# Editing a nanobody against a Rieske domain-containing protein

The starting design was a nanobody (VHH) of 115 residues that could not be placed reliably on its target, a Rieske domain-containing protein from Deferribacterales. All structures and binding effects described here were computed, not measured.

Target sequence: MDFIKAAKTEDFENINWKTVKILAKNIGIFKRDDGSFYAMEISCKHQQANLLANGLPKSGSLIKCHRHGWEYDLSTGKCLTHPDGYSDLRFYDLKVENGVIFISASPLPKD

Starting nanobody: QVQLQESGGGLVQAGGSLRLSCAVSGISLSLFNMYWYRQAPGKQRELVAIIYRSGTLYYADSAKGRFTISRDNTKNTVYLQMDNLKPEDTAVYYCNAQRRAAQYWGQGTQVTVSS

Modelled complex:
């Protein structure tokens, strides 16, 4: 099966983001203002720290890992401190069926 | 560079049909989950239908049984077939493409259903 259960839409009645542990990593699930969702890896590529341990950035999309200062743009997944193409956070495909949020078992292709 | 262009809107009598098209350029349609939204004057934009990359479909309650979303990856185009139209379907209809955190909007096409 290419999709796995990650959350329920009801989990987002009072929040617009949530972290789940799937496939041995932290995955962030985000609710947009229009009610649609997207999913991305939020484990820092250096040592797998939860990038959202202290919540979302107060403004913008830039976040710095608290352990060794690796910096990411959450809107694109790009690692800004190590722009080598191997350090970027990956996105996952997502679908909603009957109030259940599924994410793909494999990340979306790069580009 | 990703561009979405809707077409096929217009004026139609209640009970009639319209087929909306959303042509996508700049990137392959197969990479996107594709959405139709609509917005009536003075109302919030509302979701109408989704076709996911997997082929899974979703319809809002207001659209079920009357609207059909589909896509043709060879023409890089998404369609919304709207049958048995009602005056309350009057709105600007928007195509929306989503990949990763990003989303892209078309300019919209007006659908007006007269009673």

Residues are numbered sequentially along each chain, not by an antibody scheme, and CDR1 to CDR3 are the nanobody's binding loops. Each variant was built on and compared with the baseline, the best design up to that point.

## 1. Y52I

Bearing the Y52I edit in CDR2, the binder was predicted to bind less strongly. An aromatic ring and its hydroxyl gave way to a branched aliphatic group, but neither design had a dependable placement, so contacts could not explain the loss. The starting design remained the baseline.

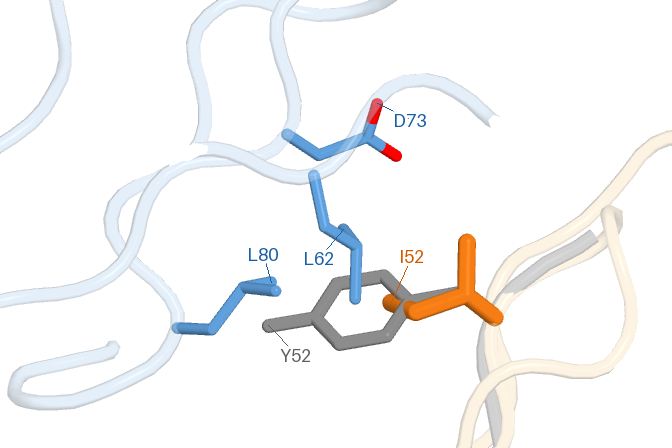
Y52I near target Leu62, Asp73 and Leu80, with the old binder laid onto the new pose, the old side chain gray, the new one orange and target residues blue. Here and below, any dashes link polar atoms that lie close in one sampled model; the text follows the consensus of the predictions, so the two can differ.

## 2. A101S

In the A101S variant, predicted recognition of the target was poorer. The edit added a hydroxyl to a small nonpolar side chain in CDR3. The binder's position was uncertain both before and after, leaving the cause open. Ala101 stayed.

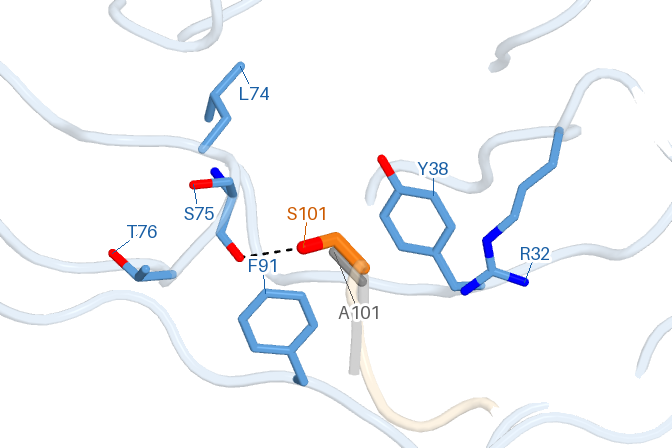
A101S with target residues including Arg32, Tyr38 and Phe91.

## 3. Y58D

Variant Y58D gave a large gain in predicted affinity and became the baseline. With a short, acidic side chain replacing the CDR2 ring, the binder now took up a defined position. Yet Asp58 only grazed target Val96, so its direct contacts did not account for the gain.

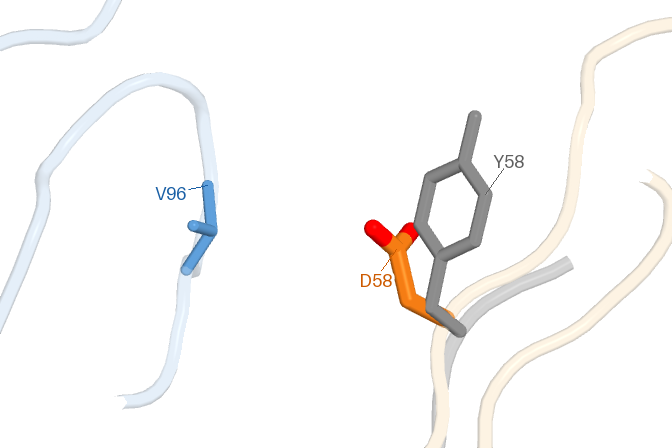
Y58D beside target Val96.

## 4. Y35R

Carrying Y35R in CDR1, the binder was expected to bind more strongly. Both tyrosine and arginine rested against target Ser36. Elsewhere, the backbone of binder Ala101 gained a hydrogen bond to target Arg32, while binder Tyr52 left target Leu94 and binder Arg99 lost its hydrogen bond to the backbone of target Pro109.

A positive side chain may have suited a patch that included target Asp34, although no salt bridge to it appeared. The baseline became Y35R/Y58D.

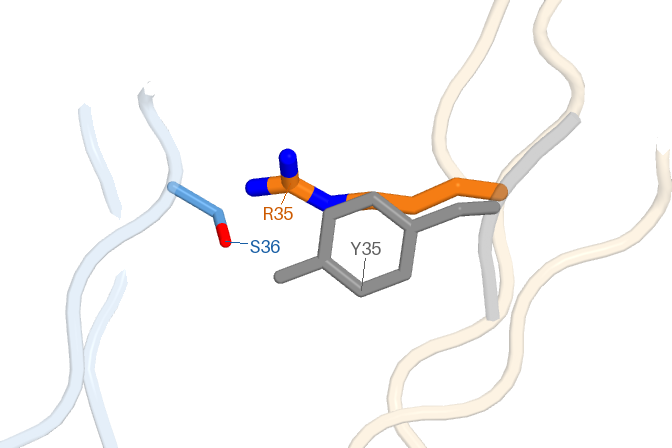
Y35R beside target Ser36.

## 5. R35T

In the R35T variant, modelled recognition was far poorer. Threonine kept no steady contact where arginine had reached target Ser36. Binder Gln98 and Trp105 lost their contacts with target Asp34, and binder Ala101 lost its backbone hydrogen bond to target Arg32.

New packing of binder Tyr52 on target Leu94 and Val96, and of binder Ser54 on target Phe3, did not compensate. Position 35 probably needed the reach that tyrosine and arginine shared. Arg35 was kept.

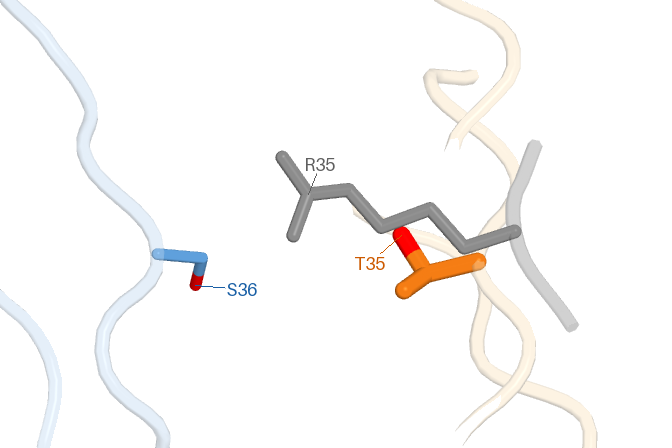
R35T with target Ser36.

## 6. N33S

Variant N33S left predicted affinity about the same. In CDR1, Asn33 had only brushed target Asp93 and Leu94, and the shorter serine brushed Asp93 alone. Binder Ser54 gained contact with target Phe3 and binder Thr56 with target Lys95, while binder Trp105 left target Asp34. Either small polar residue seemed acceptable here, and the baseline retained Asn33.

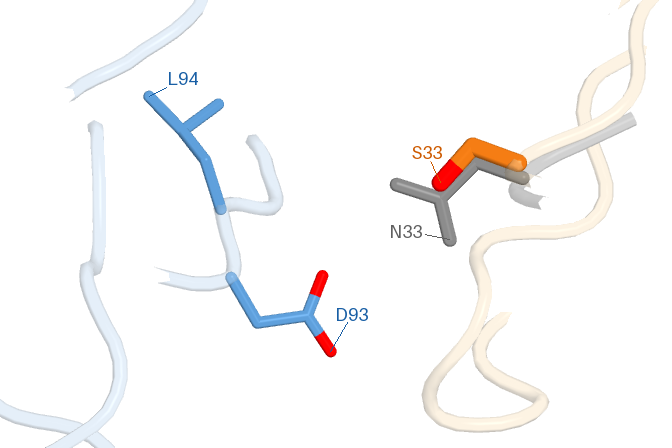
N33S with target Asp93 and Leu94.

## 7. Y52H

With Y52H, the binder was predicted to bind much less strongly. Tyr52 had lain against target Lys95 and hydrogen-bonded to the backbone of target Val96. With histidine, the binder could no longer be placed reliably. The smaller, more polar ring may have been a poor match for the hydrocarbon stretch of the lysine. The edit was dropped.

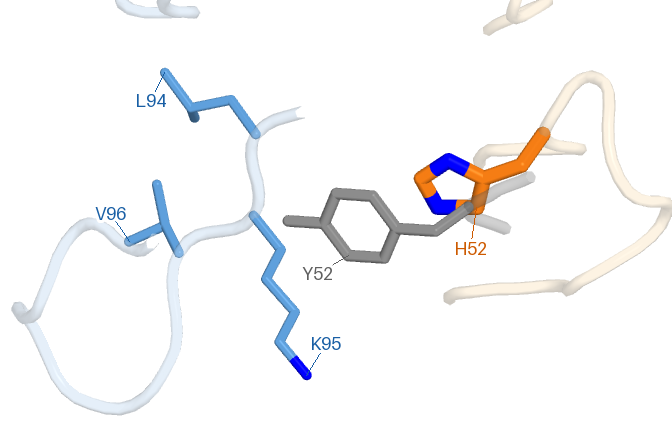
Y52H with target Leu94, Lys95 and Val96.

## 8. Q103N

In the Q103N variant, computed recognition was far poorer. Shorter by one methylene, the CDR3 side chain still lay against target Arg32 and added a hydrogen bond to target Asp34. However, binder Tyr37, in the framework, lost both its hydrogen bond and its packing with Asp34, and binder Tyr52 lost its bond to the backbone of target Val96.

The new bond may have come at the expense of a better arrangement around the same acid. Gln103 stayed.

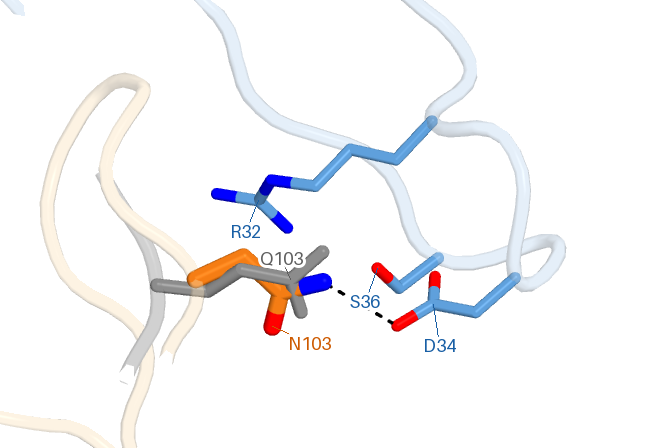
Q103N with target Arg32, Asp34 and Ser36.

## 9. R53Q

Variant R53Q brought a large loss of predicted affinity. Arg53 in CDR2 had formed a salt bridge with target Asp93, and with glutamine no trustworthy placement emerged. A neutral amide cannot supply that charge pairing, which suggested that the bridge helped orient the binder. Arg53 was retained.

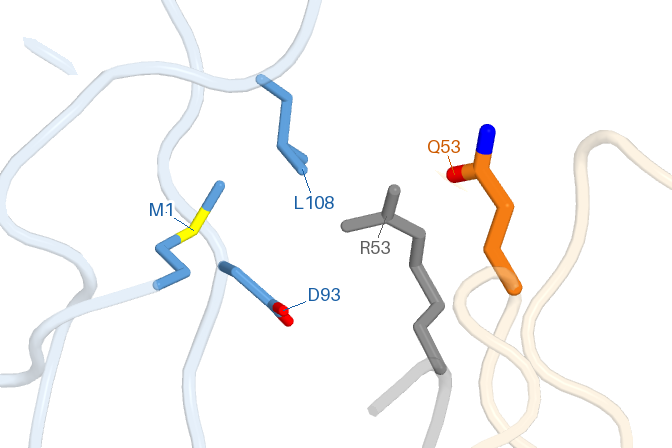
R53Q with target Met1, Asp93 and Leu108.

## 10. Y52G

Bearing Y52G, the binder was expected to bind far less strongly. Without a side chain, position 52 lost its hold on target Lys95 and Val96. The salt bridge from binder Arg53 to target Asp93 also went, as did the packing of binder Ala101 on target Phe91. CDR3 instead made contacts with target Ser75 and Thr76, so removing the ring appeared to shift the wider interface. The baseline was unchanged.

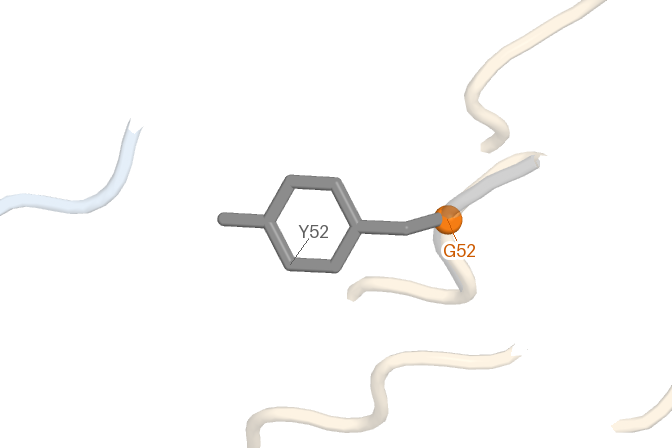
Y52G, with the old binder laid onto the new pose and no target residue near enough to draw.

## 11. R100L

In the R100L variant, predicted recognition was much poorer. Arg100 in CDR3 had leaned on target Phe91, formed a salt bridge with target Asp111 and hydrogen-bonded through its backbone to target Arg32. Leucine left the binder's position unresolved, perhaps because it placed branched bulk near the backbone with no compensating charge pair. It was not carried forward.

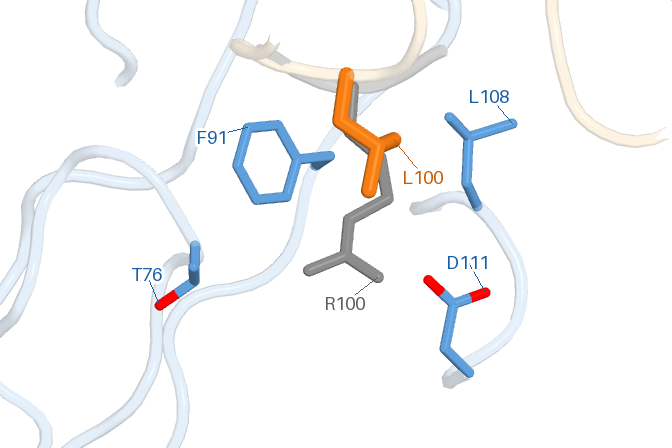
R100L with target Thr76, Phe91, Leu108 and Asp111.

## 12. Y52R

Variant Y52R showed a loss of predicted affinity. Arg52 traded the tyrosine's contacts with target Lys95 and Val96 for a salt bridge to target Asp93. Binder Arg53, the previous partner of that acid, moved to target Asp111, and binder Tyr37 came away from target Asp34. The added charge seemed to rearrange the interface without reinforcing it. Tyr52 stayed.

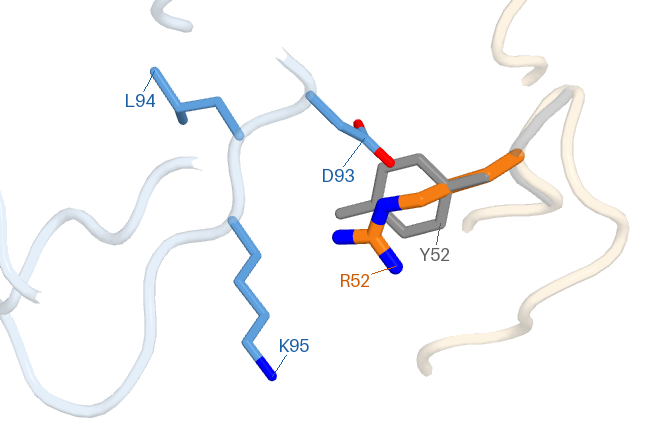
Y52R with target Asp93, Leu94 and Lys95, the old binder laid onto the new pose.

## 13. R100G

Carrying R100G, the binder was predicted to bind more strongly. Glycine gave up the side-chain contacts with target Phe91 and Asp111 but preserved the backbone hydrogen bond to target Arg32. Neighbouring binder Arg99 now settled against target Leu108 and bonded to the backbone of target Pro109. Hydrogen bonds from binder Tyr52 to target Val96 and from binder Gln98 to target Asp34 were lost.

Since leucine had also removed the charge and fared badly, the benefit probably came from glycine's small size or backbone freedom. The baseline became Y35R/Y58D/R100G.

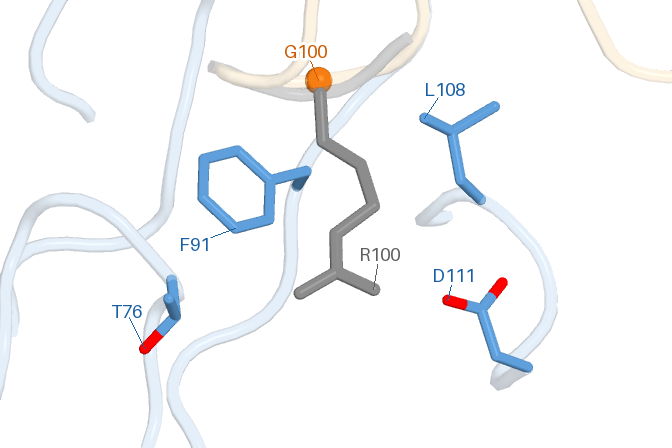
R100G with target Thr76, Phe91, Leu108 and Asp111.

## 14. A101I

In the A101I variant, modelled recognition was far poorer. The methyl group of Ala101 had nestled against target Tyr38 and Phe91, whereas isoleucine left the binder without a reliable fit. Aromatic surfaces generally suit nonpolar partners, but this spot probably lacked room for a larger, branched one. Ala101 was kept.

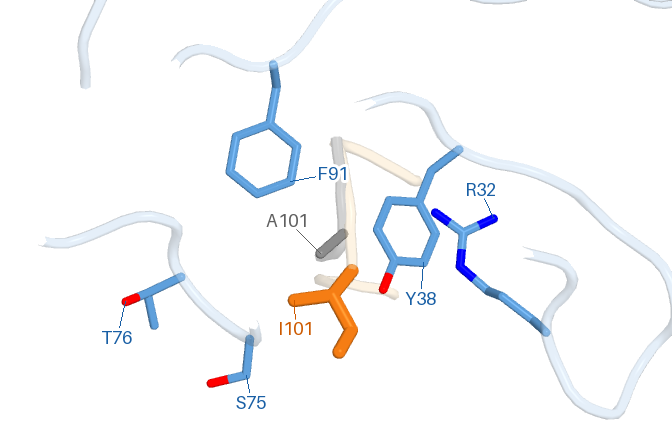
A101I with target residues including Arg32, Tyr38 and Phe91.

## 15. G100Y

Variant G100Y produced a large loss of predicted affinity. Gly100 had offered its backbone to target Arg32, and with tyrosine the placement of the whole binder became uncertain. Together with the leucine result, this suggested that the turn tolerated rigid or branched bulk poorly, accepted flexible arginine and did best without a side chain. Gly100 stayed.

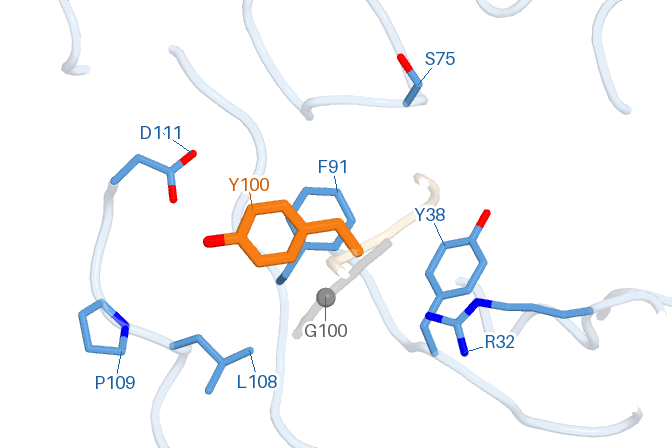
G100Y with target residues including Arg32, Phe91, Leu108 and Asp111.

## 16. Y52W

With Y52W, the binder was expected to bind less strongly. The larger ring kept the contact with target Lys95 and spread onto target Phe3 and Asp93, and binder Gln103 gained a hydrogen bond to target Asp34. But binder Tyr37 lost its hold on Asp34, and binder Gln98 lost its hydrogen bond to target Arg32. Those losses apparently outweighed the broader packing, and the edit was dropped.

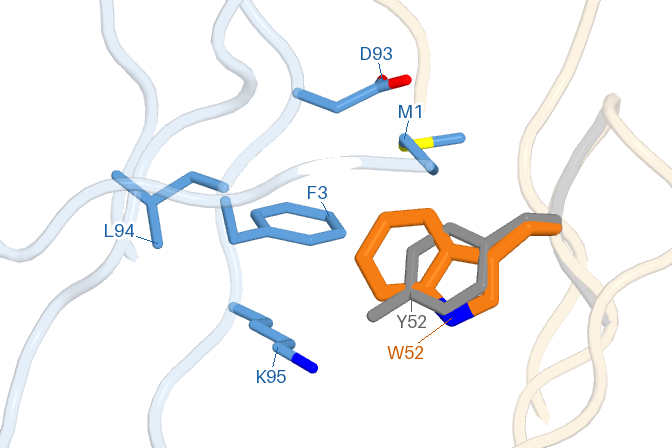
Y52W with target residues including Phe3, Asp93 and Lys95.

## 17. A102S

In the A102S variant, predicted recognition was essentially intact. Alanine and serine alike only skimmed target Arg32, so an added hydroxyl at this CDR3 position probably had little to gain or disturb. The baseline kept Ala102.

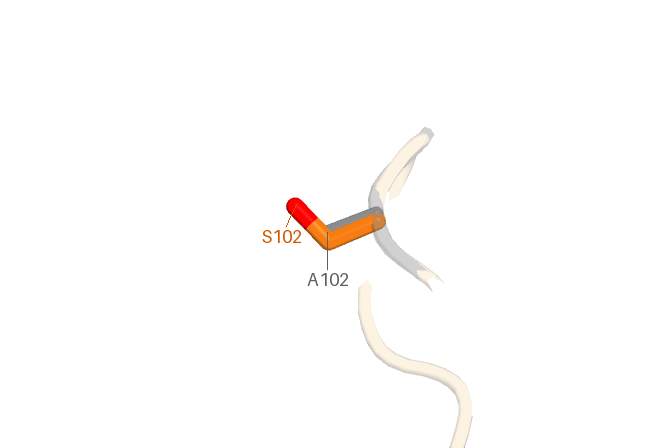
A102S, with no target residue close enough to draw.

## The best design and what the target wants

The best design overall was Y35R/Y58D/R100G. It was predicted to bind far better than the start, although its modelled interface was only moderately certain.

Final nanobody: QVQLQESGGGLVQAGGSLRLSCAVSGISLSLFNMRWYRQAPGKQRELVAIIYRSGTLDYADSAKGRFTISRDNTKNTVYLQMDNLKPEDTAVYYCNAQRGAAQYWGQGTQVTVSS

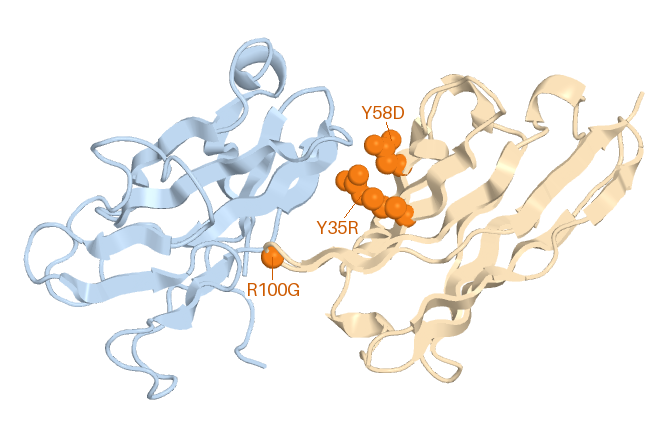
The whole final complex, with the target pale blue, the binder pale orange and side chains that differ from the start as orange spheres.

The predictions favored polar partners for target Arg32, Asp34 and Ser36. In the final design, binder Tyr37 hydrogen-bonded to Asp34, binder Gln98 to Arg32 and Ser36, and the backbone of binder Gly100 to Arg32. Variants that lost the Tyr37 contacts fared worse despite new contacts elsewhere. Arginine was the best residue tried at binder position 35, and aspartate was strongly preferred to tyrosine at 58, for reasons the contacts did not reveal.

Around target Asp93 and Lys95, the predictions favored a positive binder Arg53 paired with the acid, a small polar residue at binder position 33, and binder Tyr52 against the lysine. In CDR3 they favored Arg99 reaching target Leu108, Pro109 and Asp111, followed by a flexible Gly100 and a small nonpolar Ala101 against target Tyr38 and Phe91.

Serine was tolerated at binder positions 33 and 102. The changes to avoid, by these predictions, were shortening the side chain at 35 or 103, replacing the tyrosine at 52, neutralizing 53, and adding branched or aromatic bulk to the turn at 100 and 101.